User: The target is the response regulator NasT from Jannaschia seohaensis.

Target sequence: MDDTDQFRGSGGGGRALRVLIVEDDALIAMDAELMLLDAGQHVVGIAAEEDEAVRMALIHRPDVILLDLRLAKGGCGRRVAERLAGEVDVSIIFASGNLTPVMRERLAALSPAGMLGKPYGPDQLIGAIHELA

Starting minibinder: PPDDEFTDAEADRYVDFFERRAGGRQSERDAEFIEAARRVREEAGRKSYRAIAAESGFSVAQVRRLLTIAERFAEREAEARR

Predicted starting complex, target first:
Amino acid sequence: MDDTDQFRGSGGGGRALRVLIVEDDALIAMDAELMLLDAGQHVVGIAAEEDEAVRMALIHRPDVILLDLRLAKGGCGRRVAERLAGEVDVSIIFASGNLTPVMRERLAALSPAGMLGKPYGPDQLIGAIHELA
Amino acid sequence: PPDDEFTDAEADRYVDFFERRAGGRQSERDAEFIEAARRVREEAGRKSYRAIAAESGFSVAQVRRLLTIAERFAEREAEARR
């Protein structure tokens, strides 16, 4: 079995990561998937609700969760991160349309791998992904 | 390089996303997405993907994905009527 050379020519300075998208707006989720696939990453699923996100993270064991703070049915991305702590070895990148200094301070307590202000573009998302490699 | 990577299986993730929510109330954003996908499918028989993109504000890649998703919705709706 060849080690790294067989996998593919490494698209962006590292191994492909398995990403779970947690976002309740399907167009935003589709855009994020486009950005990730263009950068050679893998999307293992999309979830819109808190319980669904936790279930999918446990089933798929992603490397990264791109995690919106506001979710369908009153769900909360902070709670998803708290519920997964100690359950899976995952890096969390939060996304928020209201990424104020106060919000950044609150999220920092969860030791996320990154935080993205919405709307974000490919450079911001893929930059955050690359810092994990 | 990535345009032909969006498969029926990947589109089905979006259909499954909405079906898991259909037993509850669909959000306004769900309805907007579904209508956008339907409009793209309707116009794809009359216009190029570039024309649809220019008129809708979507990229051509978004138009292709919306069309594939819309066709999977239509297939699921047809199956549900049986």

Advisor: All structures and binding outcomes here are computed predictions, untested by experiment.

User: Binder Pro2 sits in a loop and has no lasting contact with the target. Is P2L expected to enhance or reduce affinity?

Advisor: It is expected to do neither. Leucine also stays out of the interface, which probably explains the indifference. The parent sequence keeps Pro2.

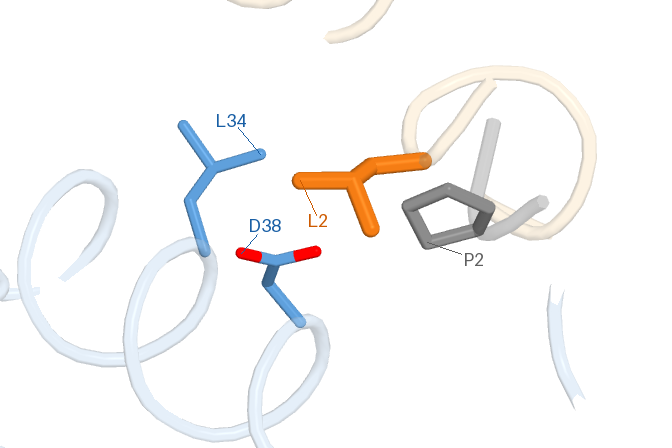
P2L with target Leu34 and Asp38, showing the old side chain in gray, the new one in orange and target residues in blue. In every panel, a dashed line is a polar contact in that particular model; the text goes by what most predictions agree on, which may be fewer bonds.

User: Binder Arg65, in helix 4, lies against target Met30 and Leu34 and forms a salt bridge with Glu33. How does R65Q compare with the parent sequence?

Advisor: Predicted binding is impaired, and the mutant cannot be placed reliably on the target. Glutamine is shorter and neutral, so it may give up the salt bridge without offering more hydrophobic contact in return. Arg65 stays.

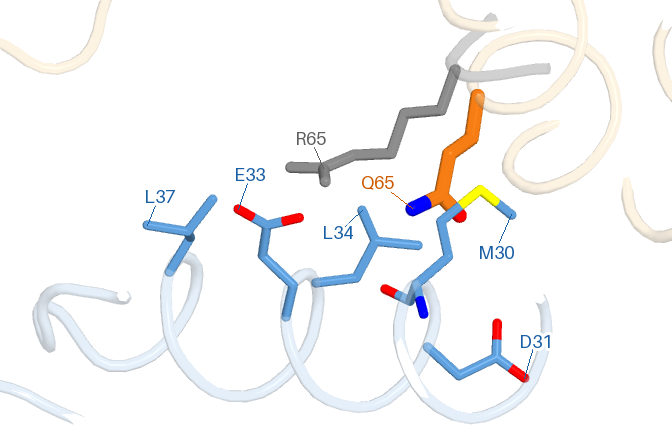
R65Q laid onto the parent's pose, with target Met30, Glu33 and Leu34.

User: Binder Phe6, in helix 1, only grazes target Glu33. Does F6Q raise binding?

Advisor: It does in the prediction, and this mutant becomes the parent sequence. Gln6 has no stable partner, but binder Arg13 now meets target Ile46, binder Arg21 hydrogen-bonds to the backbone of target Asp24, and binder Gln62 reaches target Leu34. A polar side chain may suit this peripheral site better, with the benefit arising indirectly.

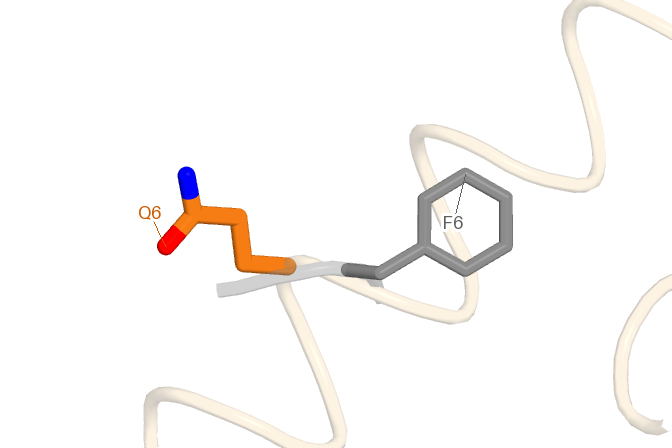
F6Q, with the old binder laid onto the new pose.

User: Binder Arg20, in helix 1, hydrogen-bonds to the backbone of target Ile46 and pairs with Glu52. Binder Phe33, in helix 2, covers target Ala26, Leu27 and Met30. Are R20N and F33K together expected to enhance or reduce affinity?

Advisor: They are expected to reduce it greatly, and neither is kept. No dependable binding arrangement emerges. Lysine would bring a charge onto a hydrophobic patch, and asparagine cannot form the salt bridge, so either change could be responsible.

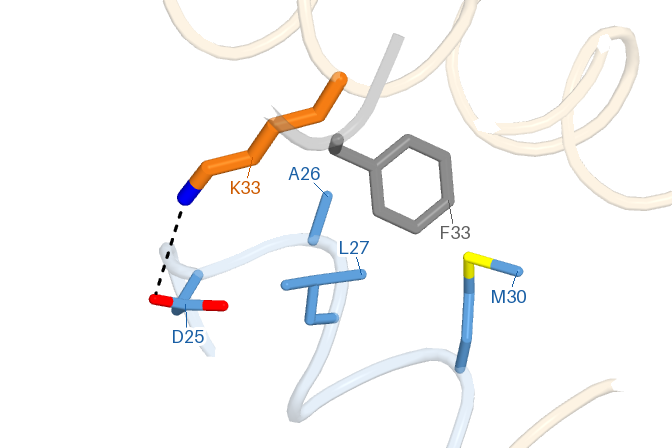
F33K with target Ala26, Leu27 and Met30.

User: Binder Phe17, in helix 1, contacts target Asp24, Ala26, Ile46 and Ala48, while binder Phe58, in a loop, rests on target Leu27. What is the outlook for F17L with F58P?

Advisor: Binding is predicted to be severely impaired, so the parent sequence stands. The mutant's position on the target is uncertain. Removing both rings probably leaves hydrophobic surface uncovered, and proline may distort the loop, but these effects cannot be separated.

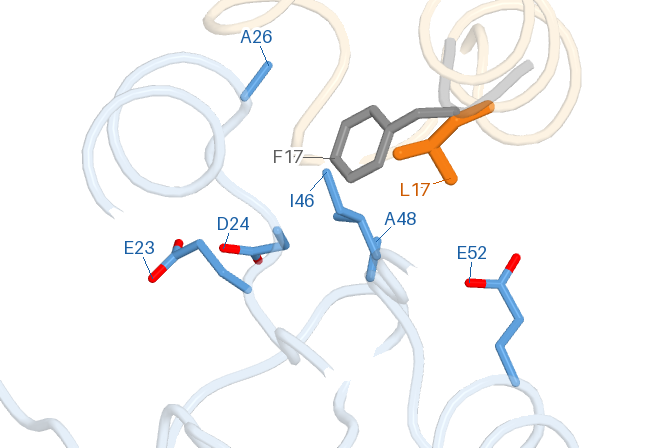
F17L laid onto the parent's pose, with target Asp24, Ala26, Ile46 and Ala48.

User: Does F33Y raise binding, given that binder Phe33 sits against target Ala26, Leu27 and Met30?

Advisor: It doesn't; it lowers predicted binding sharply and is dropped. There is no well-defined complex to inspect. Tyrosine adds only a hydroxyl, which suggests that this nonpolar patch lacks either the room or a hydrogen-bond partner for it.

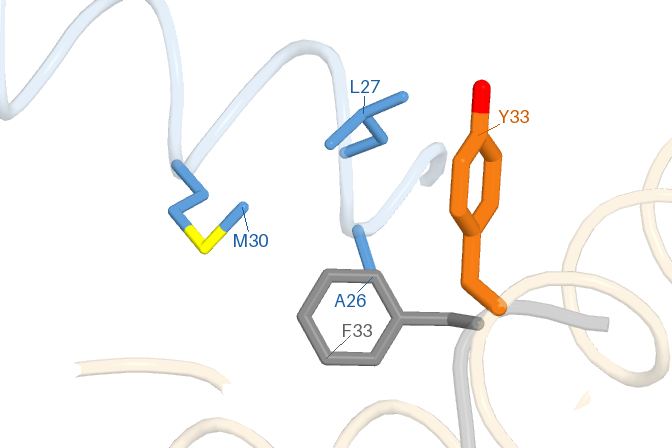
F33Y with target Ala26, Leu27 and Met30.

User: Binder Arg13, in helix 1, forms a salt bridge with target Glu33, hydrogen-bonds to the Val43 backbone and touches Ile46. Is R13H expected to enhance or reduce affinity?

Advisor: It is expected to enhance it, and His13 enters the parent sequence. Histidine lies against target Gly45 and Ile46, although arginine's polar links disappear and binder Gln62 loses touch with target Leu34. A compact ring may fit the shallow surface at the glycine better, but the contacts alone do not clearly explain the gain.

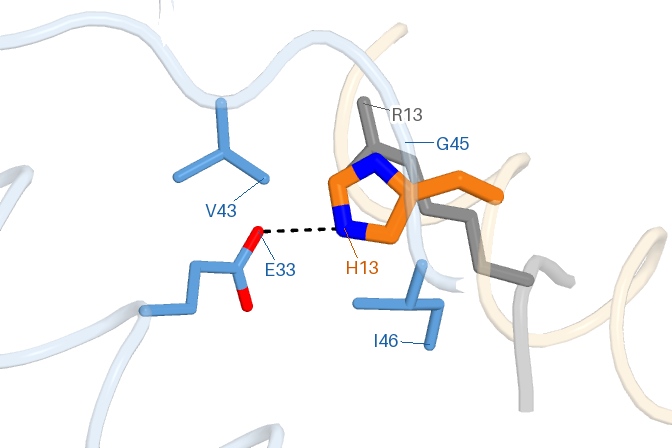
R13H with target Glu33, Val43, Gly45 and Ile46.

User: Binder Glu10, in helix 1, is close to another negative charge, target Glu33. How does E10P fare against the parent sequence?

Advisor: Modelled binding is impaired, so Glu10 remains. Pro10 makes no persistent contact, and the binder docks differently. Proline lacks the backbone hydrogen that helices use for bonding, so disturbing helix 1 may cost more than relieving the repulsion gains.

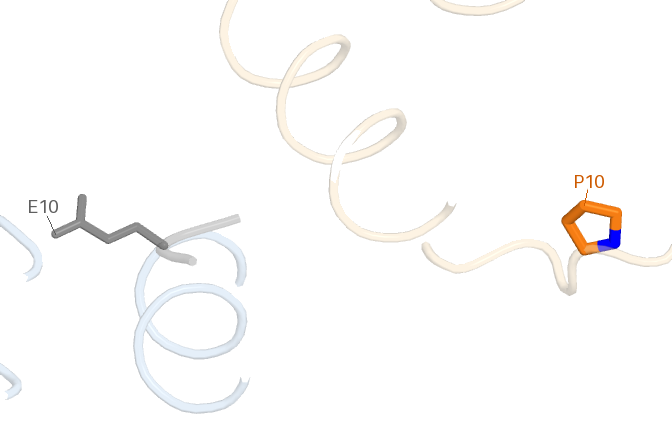
E10P, with the old binder laid onto the new pose.

User: Binder Phe17 touches target Asp24, Ala26, Ile46 and Ala48, and its helix 1 neighbor Phe18 also meets target Ala26. Do F17I and F18L together raise binding?

Advisor: They don't; predicted binding falls steeply, and both are discarded. The binder shifts, putting its Ile17 against target Leu34 and Leu37 and its Leu18 against target Leu34. Both replacements are hydrophobic, so the original fit probably depends on the size or flat shape of at least one ring.

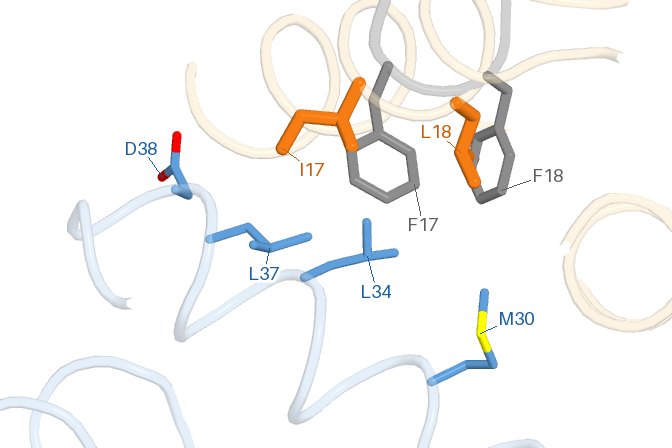
F17I and F18L, with the old binder laid onto the new pose beside target Met30, Leu34 and Leu37.

User: Binder Leu66, in helix 4, leans on target Met30. Is L66W expected to enhance or reduce affinity?

Advisor: It is expected to reduce it greatly, and Leu66 is retained. The mutant finds no convincing placement. Several binder side chains already surround target Met30, so tryptophan is plausibly too bulky.

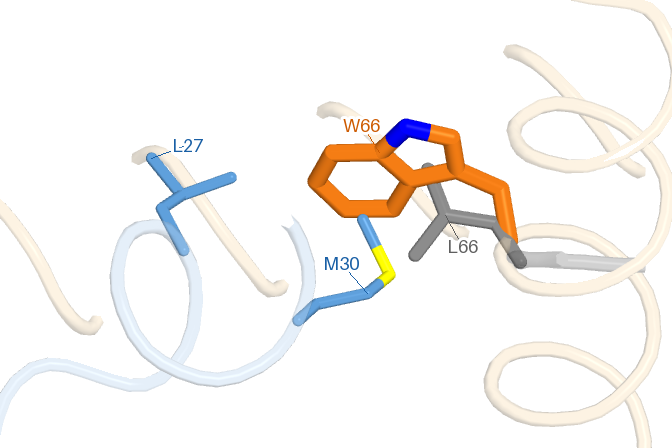
L66W with target Leu27 and Met30.

User: Binder Tyr14, in helix 1, contacts target Met30, Glu33 and Ile46 and hydrogen-bonds to that glutamate. Binder Arg20 holds target Glu52 and the Ile46 backbone. What is the expected outcome of Y14F with R20N?

Advisor: Binding is likely impaired in the prediction, and the parent sequence is unchanged. Phe14 nestles among target Ala26, Ala29, Met30 and Ile46 but lacks the hydrogen bond, while Asn20 only brushes target Glu52. The lost polar links probably account for the decline, though neither change is tested alone.

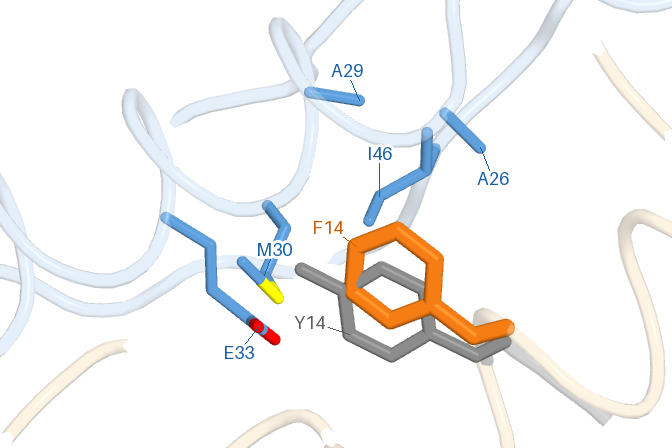
Y14F with target Ala26, Ala29, Met30, Glu33 and Ile46.

User: Binder Phe17 spans target Asp24, Ala26, Ile46 and Ala48, and binder Phe33 covers target Ala26, Leu27 and Met30. Does F17S with F33M raise binding?

Advisor: It doesn't; computed binding is much weaker, and the pair is rejected. No reliable complex is predicted. Serine is small and polar, and methionine is more flexible than a ring, so either could loosen the hydrophobic center of the interface.

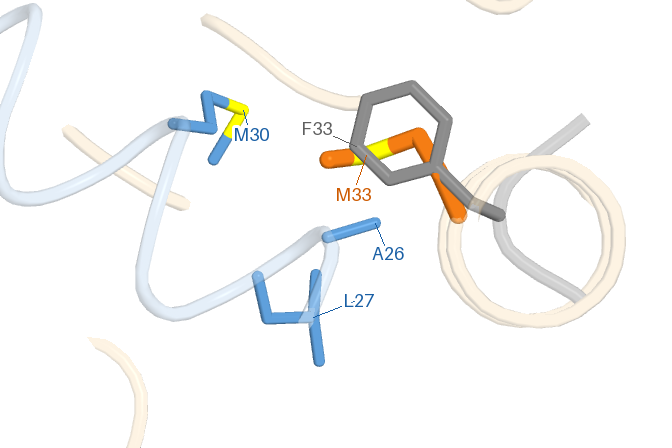
F33M with target Ala26, Leu27 and Met30.

User: With His13 now in the parent sequence, binder Phe33 still contacts target Ala26, Leu27 and Met30. Is F33Y expected to enhance or reduce affinity in this background?

Advisor: A large reduction is expected again, so Phe33 stays. The binder's placement is once more unresolved. The repeat supports the inference that a hydroxyl is poorly tolerated at this patch.

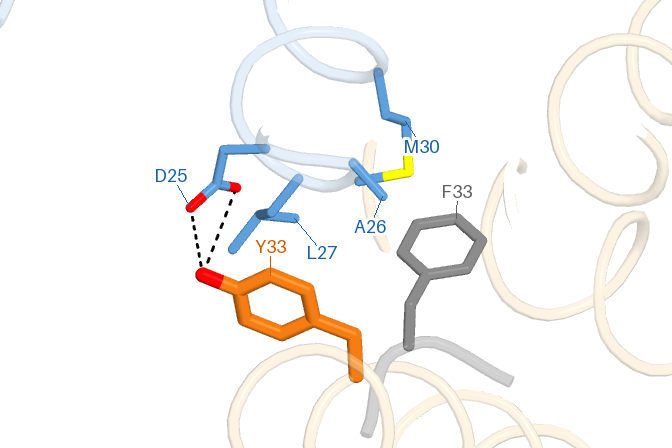
F33Y with target Asp25, Ala26, Leu27 and Met30.

User: Binder His13 rests on target Gly45 and Ile46, and binder Tyr14 touches target Met30 and Ile46 while hydrogen-bonding to Glu33. How do H13R and Y14E together compare with the parent sequence?

Advisor: Predicted binding is heavily impaired, with no trustworthy docking, and neither change carries forward. H13R reverses an earlier gain, while Y14E removes a ring and would put a negative charge near target Glu33. Both may contribute.

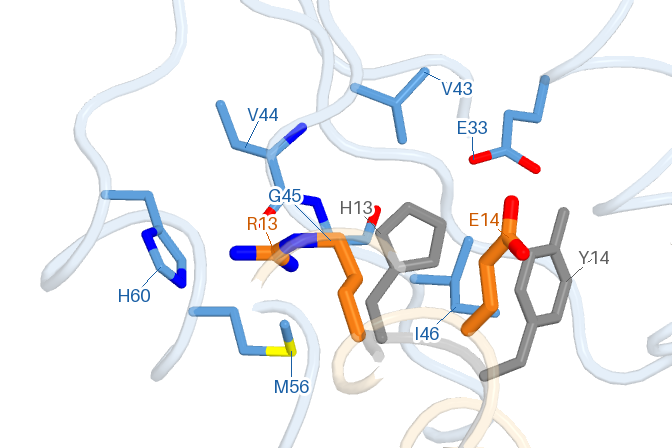
H13R and Y14E laid onto the parent's pose, with target Glu33, Val43, Gly45 and Ile46.

User: Binder Arg65 still lies along target Met30 and Leu34 and pairs with Glu33. Does R65Y raise binding?

Advisor: It doesn't; it lowers predicted binding greatly and is not adopted. Yet Tyr65 contacts the same target residues and hydrogen-bonds to Glu33, and binder Glu10 now reaches target Leu37. The salt bridge is gone, but the contacts do not explain so large a drop.

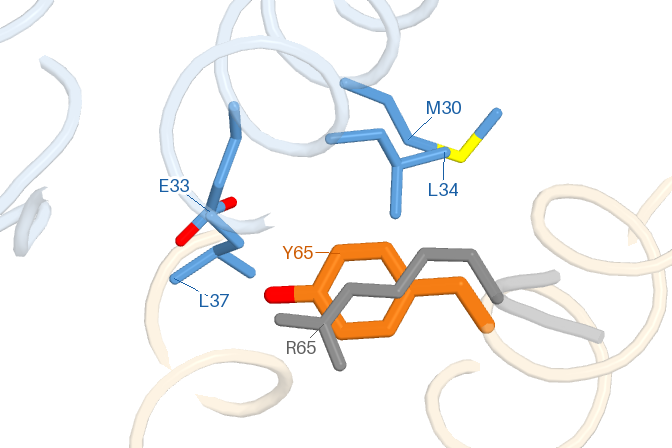
R65Y with target Met30, Glu33, Leu34 and Leu37.

User: R65P replaces the same binder arginine beside target Met30, Glu33 and Leu34. Is it expected to enhance or reduce affinity?

Advisor: It is expected to reduce it severely, leaving the parent sequence as it is. The mutant has no clear bound position. Proline probably disrupts helix 4 and is too short to cover the same surface.

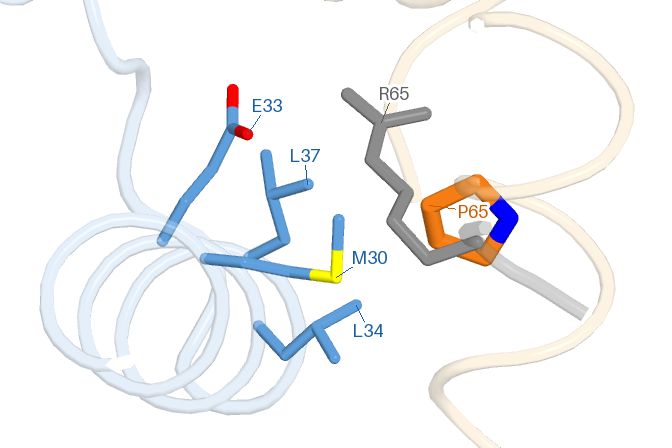
R65P with target Met30, Glu33, Leu34 and Leu37.

User: Binder Arg29, in helix 2, forms salt bridges with target Asp24 and Asp25, and binder Arg65 engages target Met30, Glu33 and Leu34. What is the expected outcome of R29H with R65F?

Advisor: Predicted binding is improved, and both changes join the parent sequence. His29 sits against both aspartates and hydrogen-bonds to target Asp25, while Phe65 covers target Met30, Glu33 and Leu34. Binder Glu10 gains contact with target Glu33 and Leu37, and binder Tyr14 adds a hydrogen bond to the backbone of target Ala29.

Close packing may make up for the lost salt bridges. However, tyrosine at binder position 65 makes similar contacts and fares poorly, so either its hydroxyl matters or His29 supplies the benefit. Neither change can be credited alone.

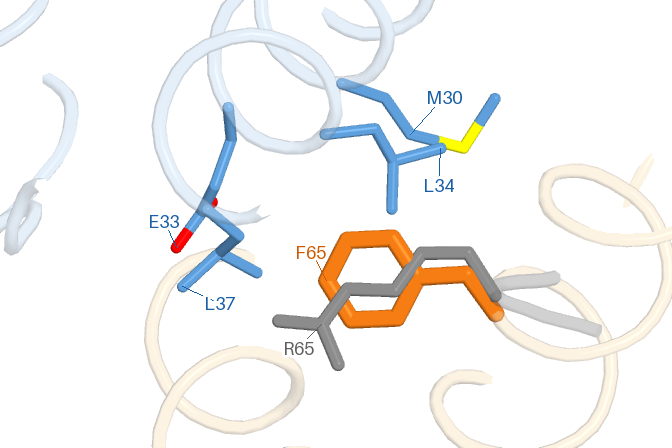
R65F with target Met30, Glu33, Leu34 and Leu37.

User: Which design is best overall, and what does this target want from a binder?

Advisor: The best design carries F6Q, R13H, R29H and R65F: PPDDEQTDAEADHYVDFFERRAGGRQSEHDAEFIEAARRVREEAGRKSYRAIAAESGFSVAQVRFLLTIAERFAEREAEARR

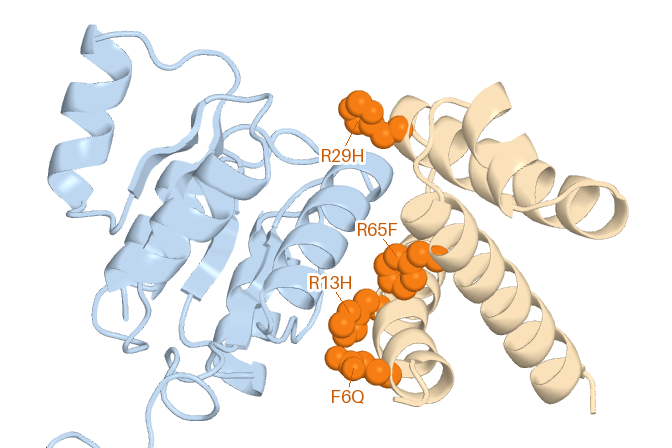
The final complex, with the target in pale blue, the binder in pale orange and side chains that differ from the start as orange spheres.

Its interface is modelled with confidence, and its predicted binding is far better than the starting design's.

The predictions favor a closely fitted hydrophobic cover over target Ala26, Leu27, Met30, Leu34 and Ile46. Binder Tyr14, Phe17, Phe18, Phe33, Phe58, Phe65 and Leu66 provide it. The clearest preferences are for phenylalanine over tyrosine at position 33 and leucine over tryptophan at 66; support for the other rings comes from paired changes.

Around this center, the predictions favor polar partners for the target's acidic residues. In the final model, binder His13 and Tyr14 hydrogen-bond to target Glu33, binder His29 to target Asp25, and binder Gln62 to target Asp31. Binder Arg20 and Arg21 form salt bridges with target Glu52 and Glu49, respectively. Not every acid needs an arginine, since histidine is preferred at binder position 13, as is the His29 and Phe65 combination. Away from the contact surface, glutamine is favored over phenylalanine at position 6.

The predictions argue against shrinking the binder's central rings, adding charge or excess bulk to its hydrophobic face, using glutamine or tyrosine at position 65, and placing proline in the helices that meet the target.